User: The target is an EexN family lipoprotein from Enterobacterales, and the binder is a nanobody.

Target sequence: MKNYIVLIATFFLSACDSSYSVSDFTGNHELMGKWIIKCQKVTNPSDTIIENCQNLQKAQMQEIDKETDDIIKNMGKKRY

Starting nanobody: EVQLVESGGGLVQAGGSLRLSCVASGINLSRLGVAWYRQPPGNERDWVATIALEVTDYADSVKGRFTVSRDNAKNTLYLQMNSLEPEDTATYYCWDAFDNIWGQGTLVTVSS

Here is the predicted structure of the unmutated complex.
């Protein structure tokens, strides 16, 4: 018997994407940008991709909230 | 209320150039991924280009001819289209994936 059934379980290798946390994304804008693009294109995502795209969304919200807080603290100092 | 408004479409001869604009209000585009899509007459909407932070990406059919860019001070997304071909004829939309908001589109017609 070809133990090809064991080799078919190599689907584990097809899930090559790493897991990323919210802090991984906020700490690396290149990674964040790449995943913003990836999450826009993906169809039928794996569980890992779903989790990464959810953590990305949280990271984006944190960046928006931080920028808003900085603007509020600096109101009246600079006008753009 | 979040709005995206495209402009810059029109009639252009093959080989020509156009620059499309997408002005956002109610959101800040600097932190978000924003994309251009196009819908040729009688066809489905196709991805064209995306800009997200410092990263850009393009559909193979437009690489080298189209350039996506962003002016954060104007909260505006641009699509520079060069070397236009009749196959580029479509309604072009900008898309904010974060809020899932589409613009109304701007028509580009490329004549031979």
């Amino acid at each position: 018997m070809k133990n090809y059934i064991v080799l078919i379980a190599t689907f584990f290798l097809s899930a090559c994407d790493s897991s990323y946390s919210v802090s991984d994304f906020t700490g690396n804008h290149e990674l964040m940008g790449k995943w913003i693009i990836k999450c826009q294109k993906v169809t039928n995502p794996s569980d890992t991709i779903i989790e990464n795209c959810q953590n990305l969304q949280k990271a984006q919200m944190q960046e928006i909230d931080k920028e808003t807080d900085d603007i509020i603290k600096n109101m009246g100092k600079k006008r753009y | 209320e979040v709005q995206l408004v495209e402009s810059g479409g029109g009639l252009v001869q093959a080989g020509g150039s156009l620059r499309l604009s997408c002005v956002a209000s109610g959101i800040n585009l600097s932190r978000l991924g924003v994309a251009w899509y196009r819908q040729p007459p009688g066809n489905e909407r196709d991805w064209v280009a995306t800009i997200a932070l410092e990263v850009t990406d393009y559909a193979d059919s437009v690489k080298g001819r189209f350039t996506v860019s962003r002016d954060n001070a104007k909260n505006t997304l641009y699509l520079q289209m060069n070397s236009l071909e009749p196959e580029d004829t479509a309604t072009y939309y900008c898309w904010d994936a974060f809020d899932n908001i589409w613009g109304q589109g701007t028509l580009v017609t490329v004549s031979s």

What is the site like?

Model: It is helical, with hydrophobic target residues such as Ile36, Ile37 and Ile64 among polar and charged ones such as Gln40, Lys41, Glu63 and Glu67. Numbering is sequential along each chain, not an antibody scheme. All structures and binding changes here are computed predictions, not observations.

User: Does the nanobody gain or lose affinity with arginine 31 to phenylalanine in CDR1 and phenylalanine 98 to glutamine in CDR3?

Model: Neither; predicted affinity is about the same, so the start remains the running best. Position 31 trades salt bridges with target Glu63 and Glu67 for broader packing and a backbone hydrogen bond to Gln60. Position 98 trades packing against target Gln57, Gln60, Met61 and Ile64 for a hydrogen bond to Gln60. Gains and losses may cancel.

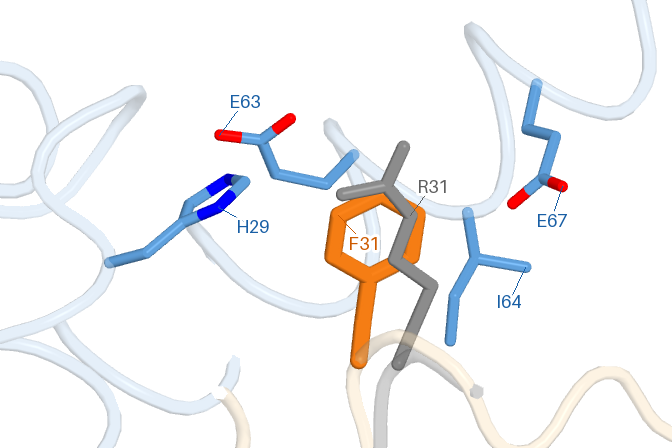
Arginine 31 to phenylalanine, with the old side chain gray, the new one orange, and target His29, Glu63, Ile64 and Glu67 blue. The close-ups each come from a single predicted structure, whose polar contacts are dashed; the description keeps to bonds found in a majority of the models.

User: Does stronger binding follow from arginine 31 to asparagine plus, in CDR2, alanine 52 to leucine, leucine 53 to methionine and valine 55 to histidine?

Model: No, predicted binding weakens. The original CDR2 residues all lie against target Gly33, where larger side chains may not fit, but the variant cannot be placed reliably.

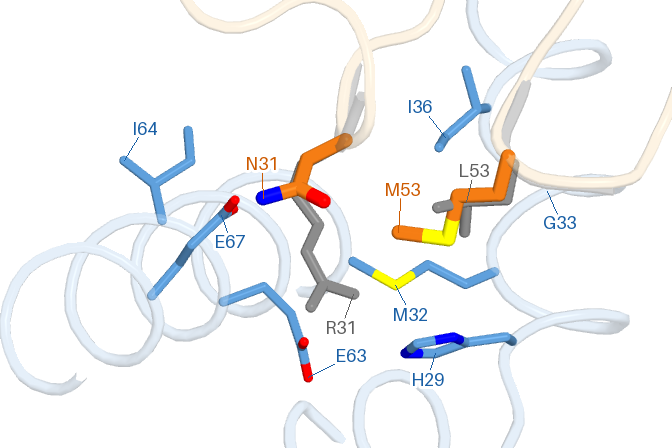
Leucine 53 to methionine and arginine 31 to asparagine, overlaid on the earlier pose, with target Met32 and Glu63.

User: Would leucine 32 to tyrosine in CDR1, with valine 55 to isoleucine, leave it binding any differently?

Model: Yes, more weakly, by prediction. Binder Leu32 only grazes target Gln60 and Ile64, while Val55 rests against target Gly33, Lys34 and Ile37. Both grow, but without a dependable pose, crowding is only a guess.

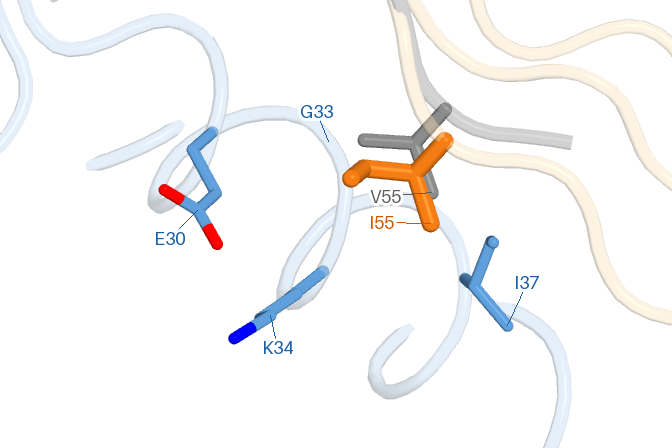
Valine 55 to isoleucine, with target Gly33, Lys34 and Ile37.

User: Do asparagine 28 to isoleucine and serine 30 to threonine in CDR1, with leucine 53 to methionine and valine 55 to proline, enhance binding?

Model: No, they reduce predicted binding. Isoleucine cannot reproduce Asn28's hydrogen bond to target Glu67, and proline might distort CDR2. The new contacts are uncertain.

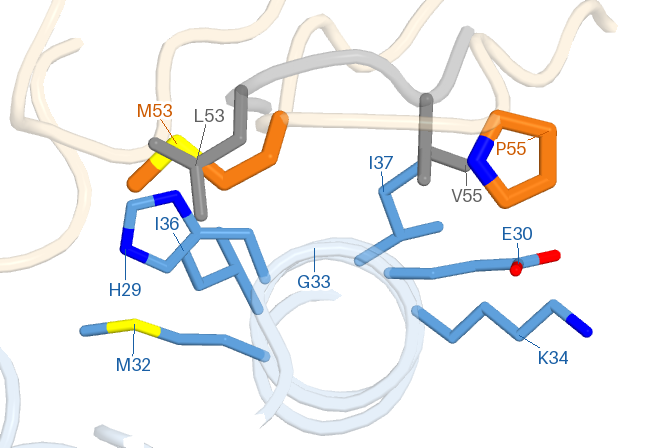
Leucine 53 to methionine and valine 55 to proline, overlaid on the earlier pose, with target Met32 and Ile37.

User: Is affinity gained or lost with valine 34 to proline in CDR1 and threonine 50 to serine in CDR2?

Model: Predicted affinity rises, making this the running best. Position 34 has no lasting contact before or after. Ser50 still touches target Ile37 but drops the hydrogen bond to Gln40. Elsewhere, binder Ser30 gains a hydrogen bond to target Glu67, and the backbones of binder Arg31 and Gly33 bond to target Gln60 and Gln40, suggesting that CDR1 settles differently.

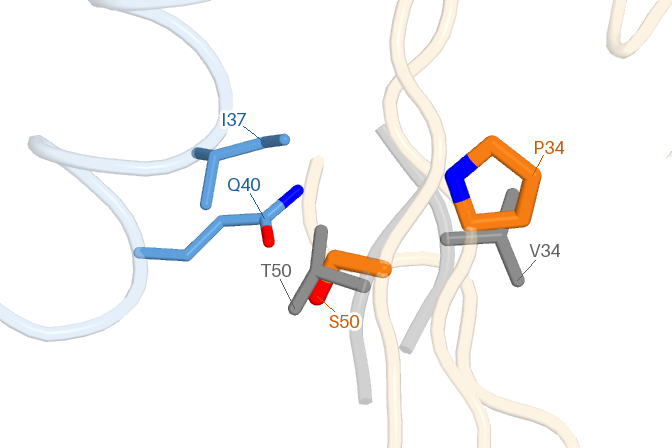
Threonine 50 to serine and valine 34 to proline, with target Ile37 and Gln40.

User: Do arginine 31 to tyrosine and, in CDR2, aspartate 57 to tryptophan strengthen binding?

Model: No, modelled binding weakens greatly. No trustworthy pose emerges, but neutral aromatics cannot keep the salt bridges from Arg31 to target Glu63 and from Asp57 to target Lys41.

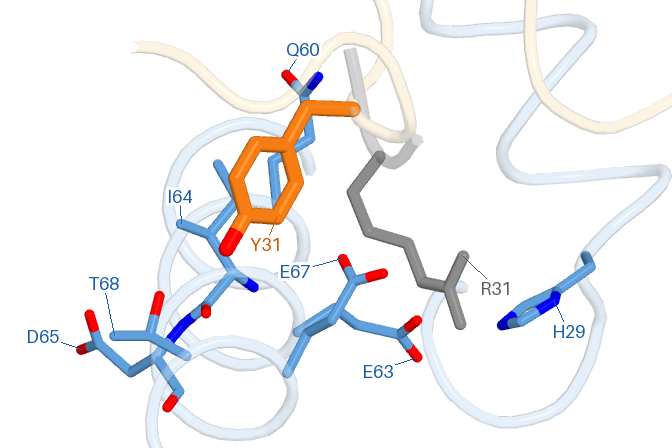
Arginine 31 to tyrosine, overlaid on the earlier pose, with target Gln60 and Glu63.

User: Would serine 50 to glutamine with aspartate 57 to tryptophan change binding?

Model: Yes, it is predicted to be far weaker. Both original residues touch target Ile37, so added bulk there, or the lost salt bridge, could be responsible. The variant's placement is unresolved.

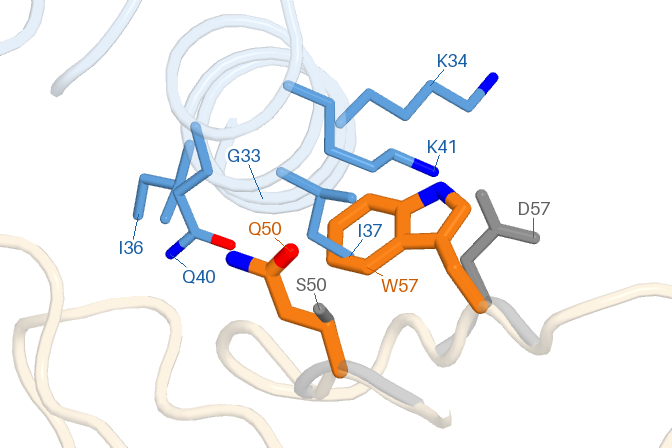
Aspartate 57 to tryptophan and serine 50 to glutamine, overlaid on the earlier pose, with target Ile37 and Lys41.

User: Is binding enhanced by asparagine 28 to arginine, glycine 33 to leucine, alanine 52 to lysine and, in CDR3, alanine 97 to asparagine?

Model: No, predicted binding falls sharply. Binder Gly33 and Ala97 meet target Gln40, and Ala52 tucks against target Gly33, Ile36 and Ile37. Some of these spots may be too tight, though there is no reliable pose to show it.

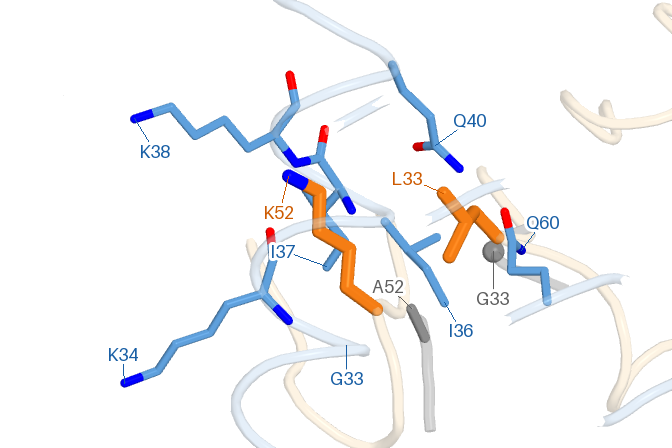
Alanine 52 to lysine and glycine 33 to leucine, overlaid on the earlier pose, with target Ile36 and Gln40.

User: Explain whether leucine 53 to isoleucine with phenylalanine 98 to isoleucine gains or loses affinity.

Model: It loses a great deal of predicted affinity. Ile53 keeps target His29 and Met32 but loses Gly33 and Ile36. Ile98 just brushes target Gln60, where phenylalanine also covers Met61 and Ile64. Binder Ser30's hydrogen bond goes too. Shape appears to matter beyond hydrophobicity.

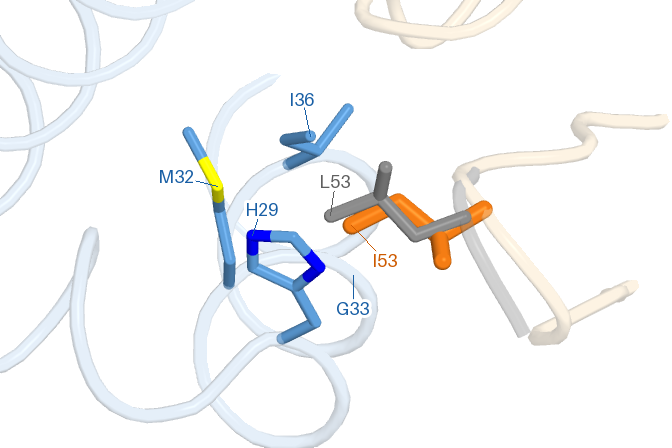
Leucine 53 to isoleucine, with target His29, Met32, Gly33 and Ile36.

User: Do serine 30 to glycine and leucine 53 to serine bring stronger binding?

Model: No, computed binding is much weaker. Gly30 lacks the hydroxyl that bonds to target Glu67. Ser53 hydrogen-bonds to the backbone of target His29 but abandons Met32, Gly33 and Ile36, probably a poor trade on a largely nonpolar patch.

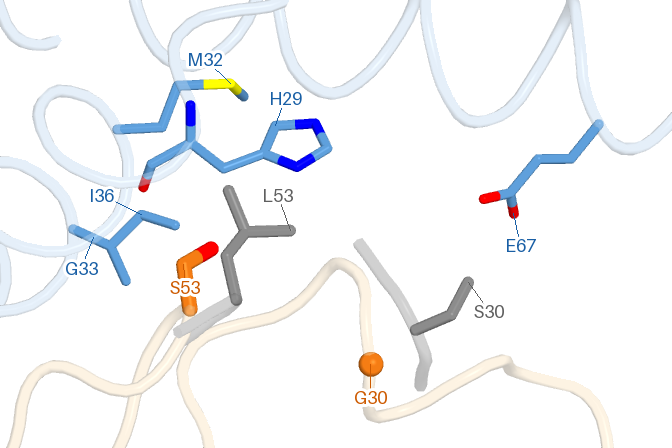
Leucine 53 to serine and serine 30 to glycine, with target His29, Ile36 and Glu67.

User: Would glutamate 54 to tyrosine in CDR2, with phenylalanine 98 to serine, make a difference?

Model: Yes, far weaker binding is expected. Position 54 stays peripheral, while Ser98 loses the ring's packing against target Gln60, Met61 and Ile64. Binder Ser30 and Arg31 also lose hydrogen bonds, so the disturbance seems to reach CDR1.

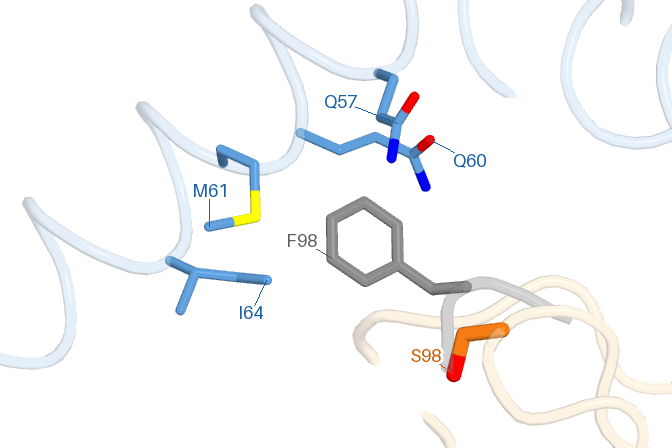
Phenylalanine 98 to serine, with target Gln60, Met61 and Ile64.

User: Does arginine 31 to asparagine with aspartate 57 to tryptophan enhance binding?

Model: No, it greatly reduces predicted binding. The pose is uncertain, and the charges pairing with target Glu63 and Lys41 are gone. Tryptophan 57 again accompanies a large loss, though never as a lone substitution.

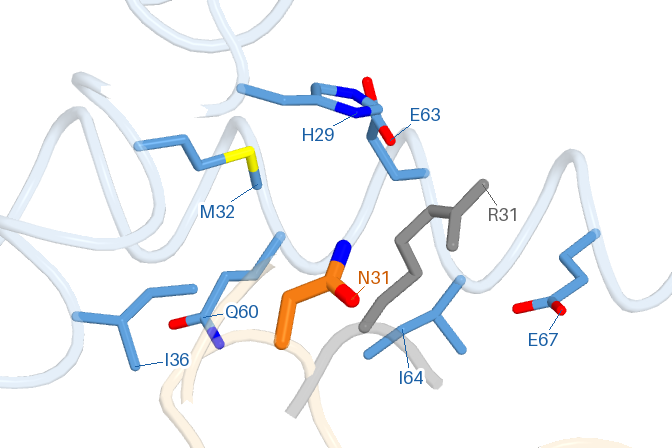
Arginine 31 to asparagine, overlaid on the earlier pose, with target Gln60 and Glu63.

User: Does affinity rise or fall with arginine 31 to lysine and leucine 53 to phenylalanine?

Model: It rises in the prediction, and both substitutions join the running best. Lys31 keeps the salt bridge to target Glu63 and the backbone bond to Gln60, and adds packing against Ile64. Phe53 leaves target Gly33 but covers His29, Met32 and Ile36, which may suit a flat ring.

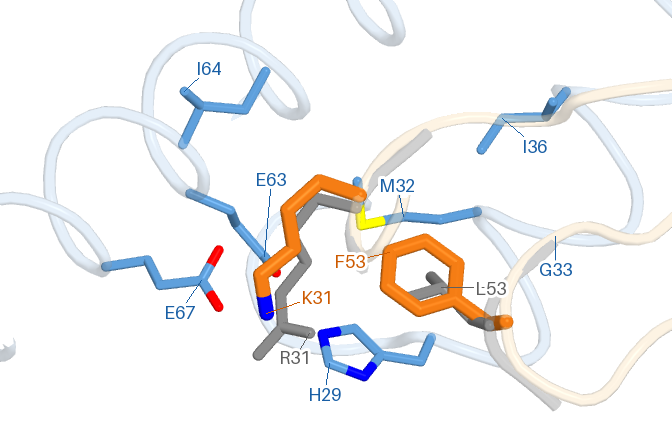
Arginine 31 to lysine and leucine 53 to phenylalanine, with target Met32, Ile36, Glu63 and Ile64.

User: Do serine 30 to asparagine, lysine 31 to arginine, glycine 33 to serine and phenylalanine 53 to leucine strengthen binding?

Model: No, predicted binding weakens greatly. Arg31 pairs with target Glu67 instead of Glu63, and Leu53 misses target Ile36. Binder Ser33 keeps its backbone bond, but Asn30 makes no lasting contact and Asn28 loses its hydrogen bond. Undoing the previous step probably explains part of the loss.

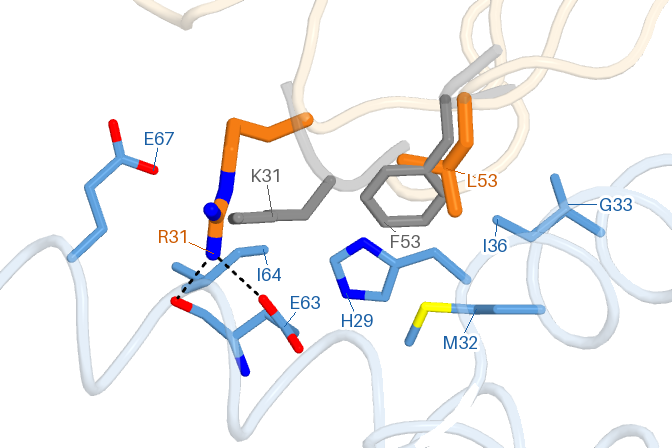
Lysine 31 to arginine and phenylalanine 53 to leucine, with target Ile36, Glu63 and Glu67.

User: Would asparagine 28 to phenylalanine, serine 50 to threonine, alanine 97 to leucine and, also in CDR3, aspartate 99 to tyrosine alter binding?

Model: Yes, it is predicted to be stronger, and this becomes the running best. Phe28 exchanges a hydrogen bond with target Glu67 for packing against Ile71. Leu97 reaches target Cys39 as well as Gln40. Thr50 touches target Ile37 and bonds to Gln40, as serine does by this stage, while Tyr99 only skims target Ile64. The added nonpolar contact plausibly helps, but no substitution is isolated.

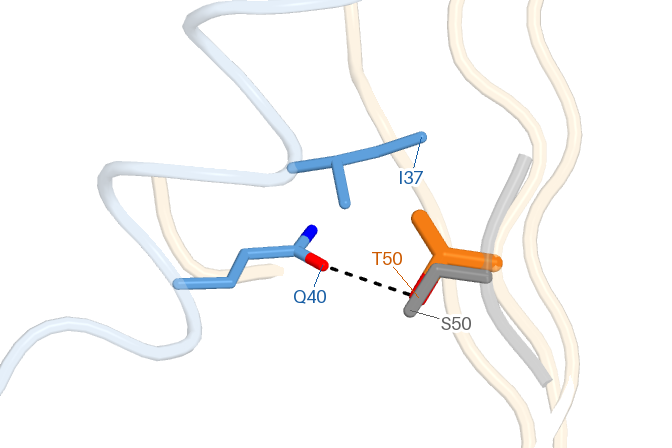
Serine 50 to threonine, with target Ile37 and Gln40.

User: Is affinity gained or lost with phenylalanine 53 to isoleucine and phenylalanine 98 to isoleucine?

Model: Much predicted affinity is lost. Ile53 retains the same partners, but Ile98 holds only target Gln60, giving up Gln57, Met61 and Ile64. That points to position 98 without proving it.

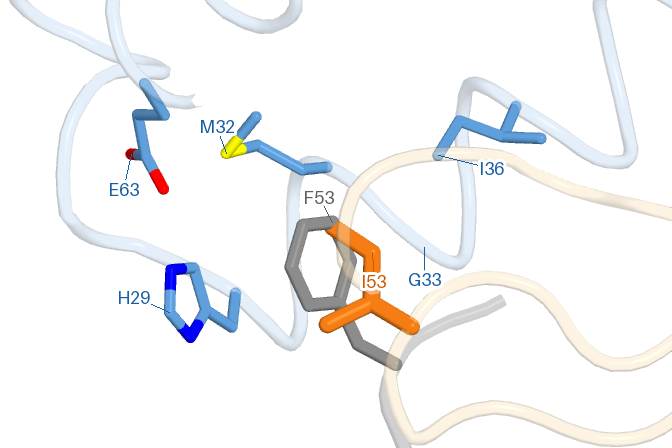
Phenylalanine 53 to isoleucine, with target His29, Met32 and Ile36.

User: Which design is best overall?

Model: The one that adds Phe28, Lys31, Pro34, Phe53, Leu97 and Tyr99, with Thr50 restored. It is predicted to bind far better than the start, with a confidently modelled interface.

Its sequence: EVQLVESGGGLVQAGGSLRLSCVASGIFLSKLGPAWYRQPPGNERDWVATIAFEVTDYADSVKGRFTVSRDNAKNTLYLQMNSLEPEDTATYYCWDLFYNIWGQGTLVTVSS

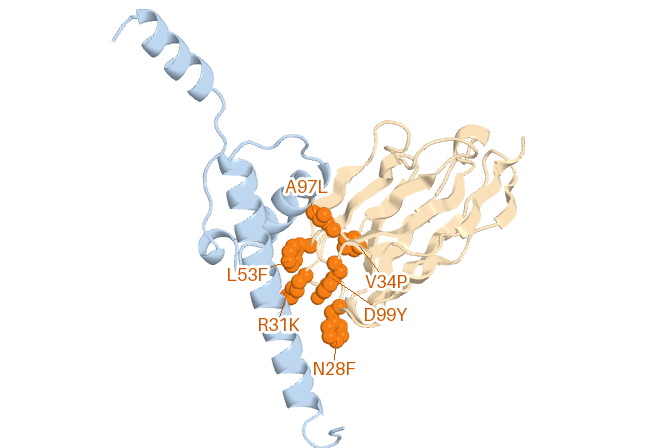
The final complex, with the target pale blue, the binder pale orange, and side chains that differ from the start as orange spheres.

User: What does this target want from a binder?

Model: The predictions favor aromatic rings at binder position 53, against target His29, Met32 and Ile36, and at 98, against target Gln57, Gln60, Met61 and Ile64. Hydrophobic residues at 28 and 97 extend the packing to target Ile71 and Cys39. Binder Lys31 and Asp57 complement target Glu63 and Lys41, Ser30 bonds to target Glu67, and binder Gly33 and Thr50 bond to target Gln40.

They disfavor isoleucine or serine at binder positions 53 and 98, tryptophan at 57, and bulky replacements for binder Gly33, Ala52 and Val55. Every step combines substitutions, so these preferences remain inferences.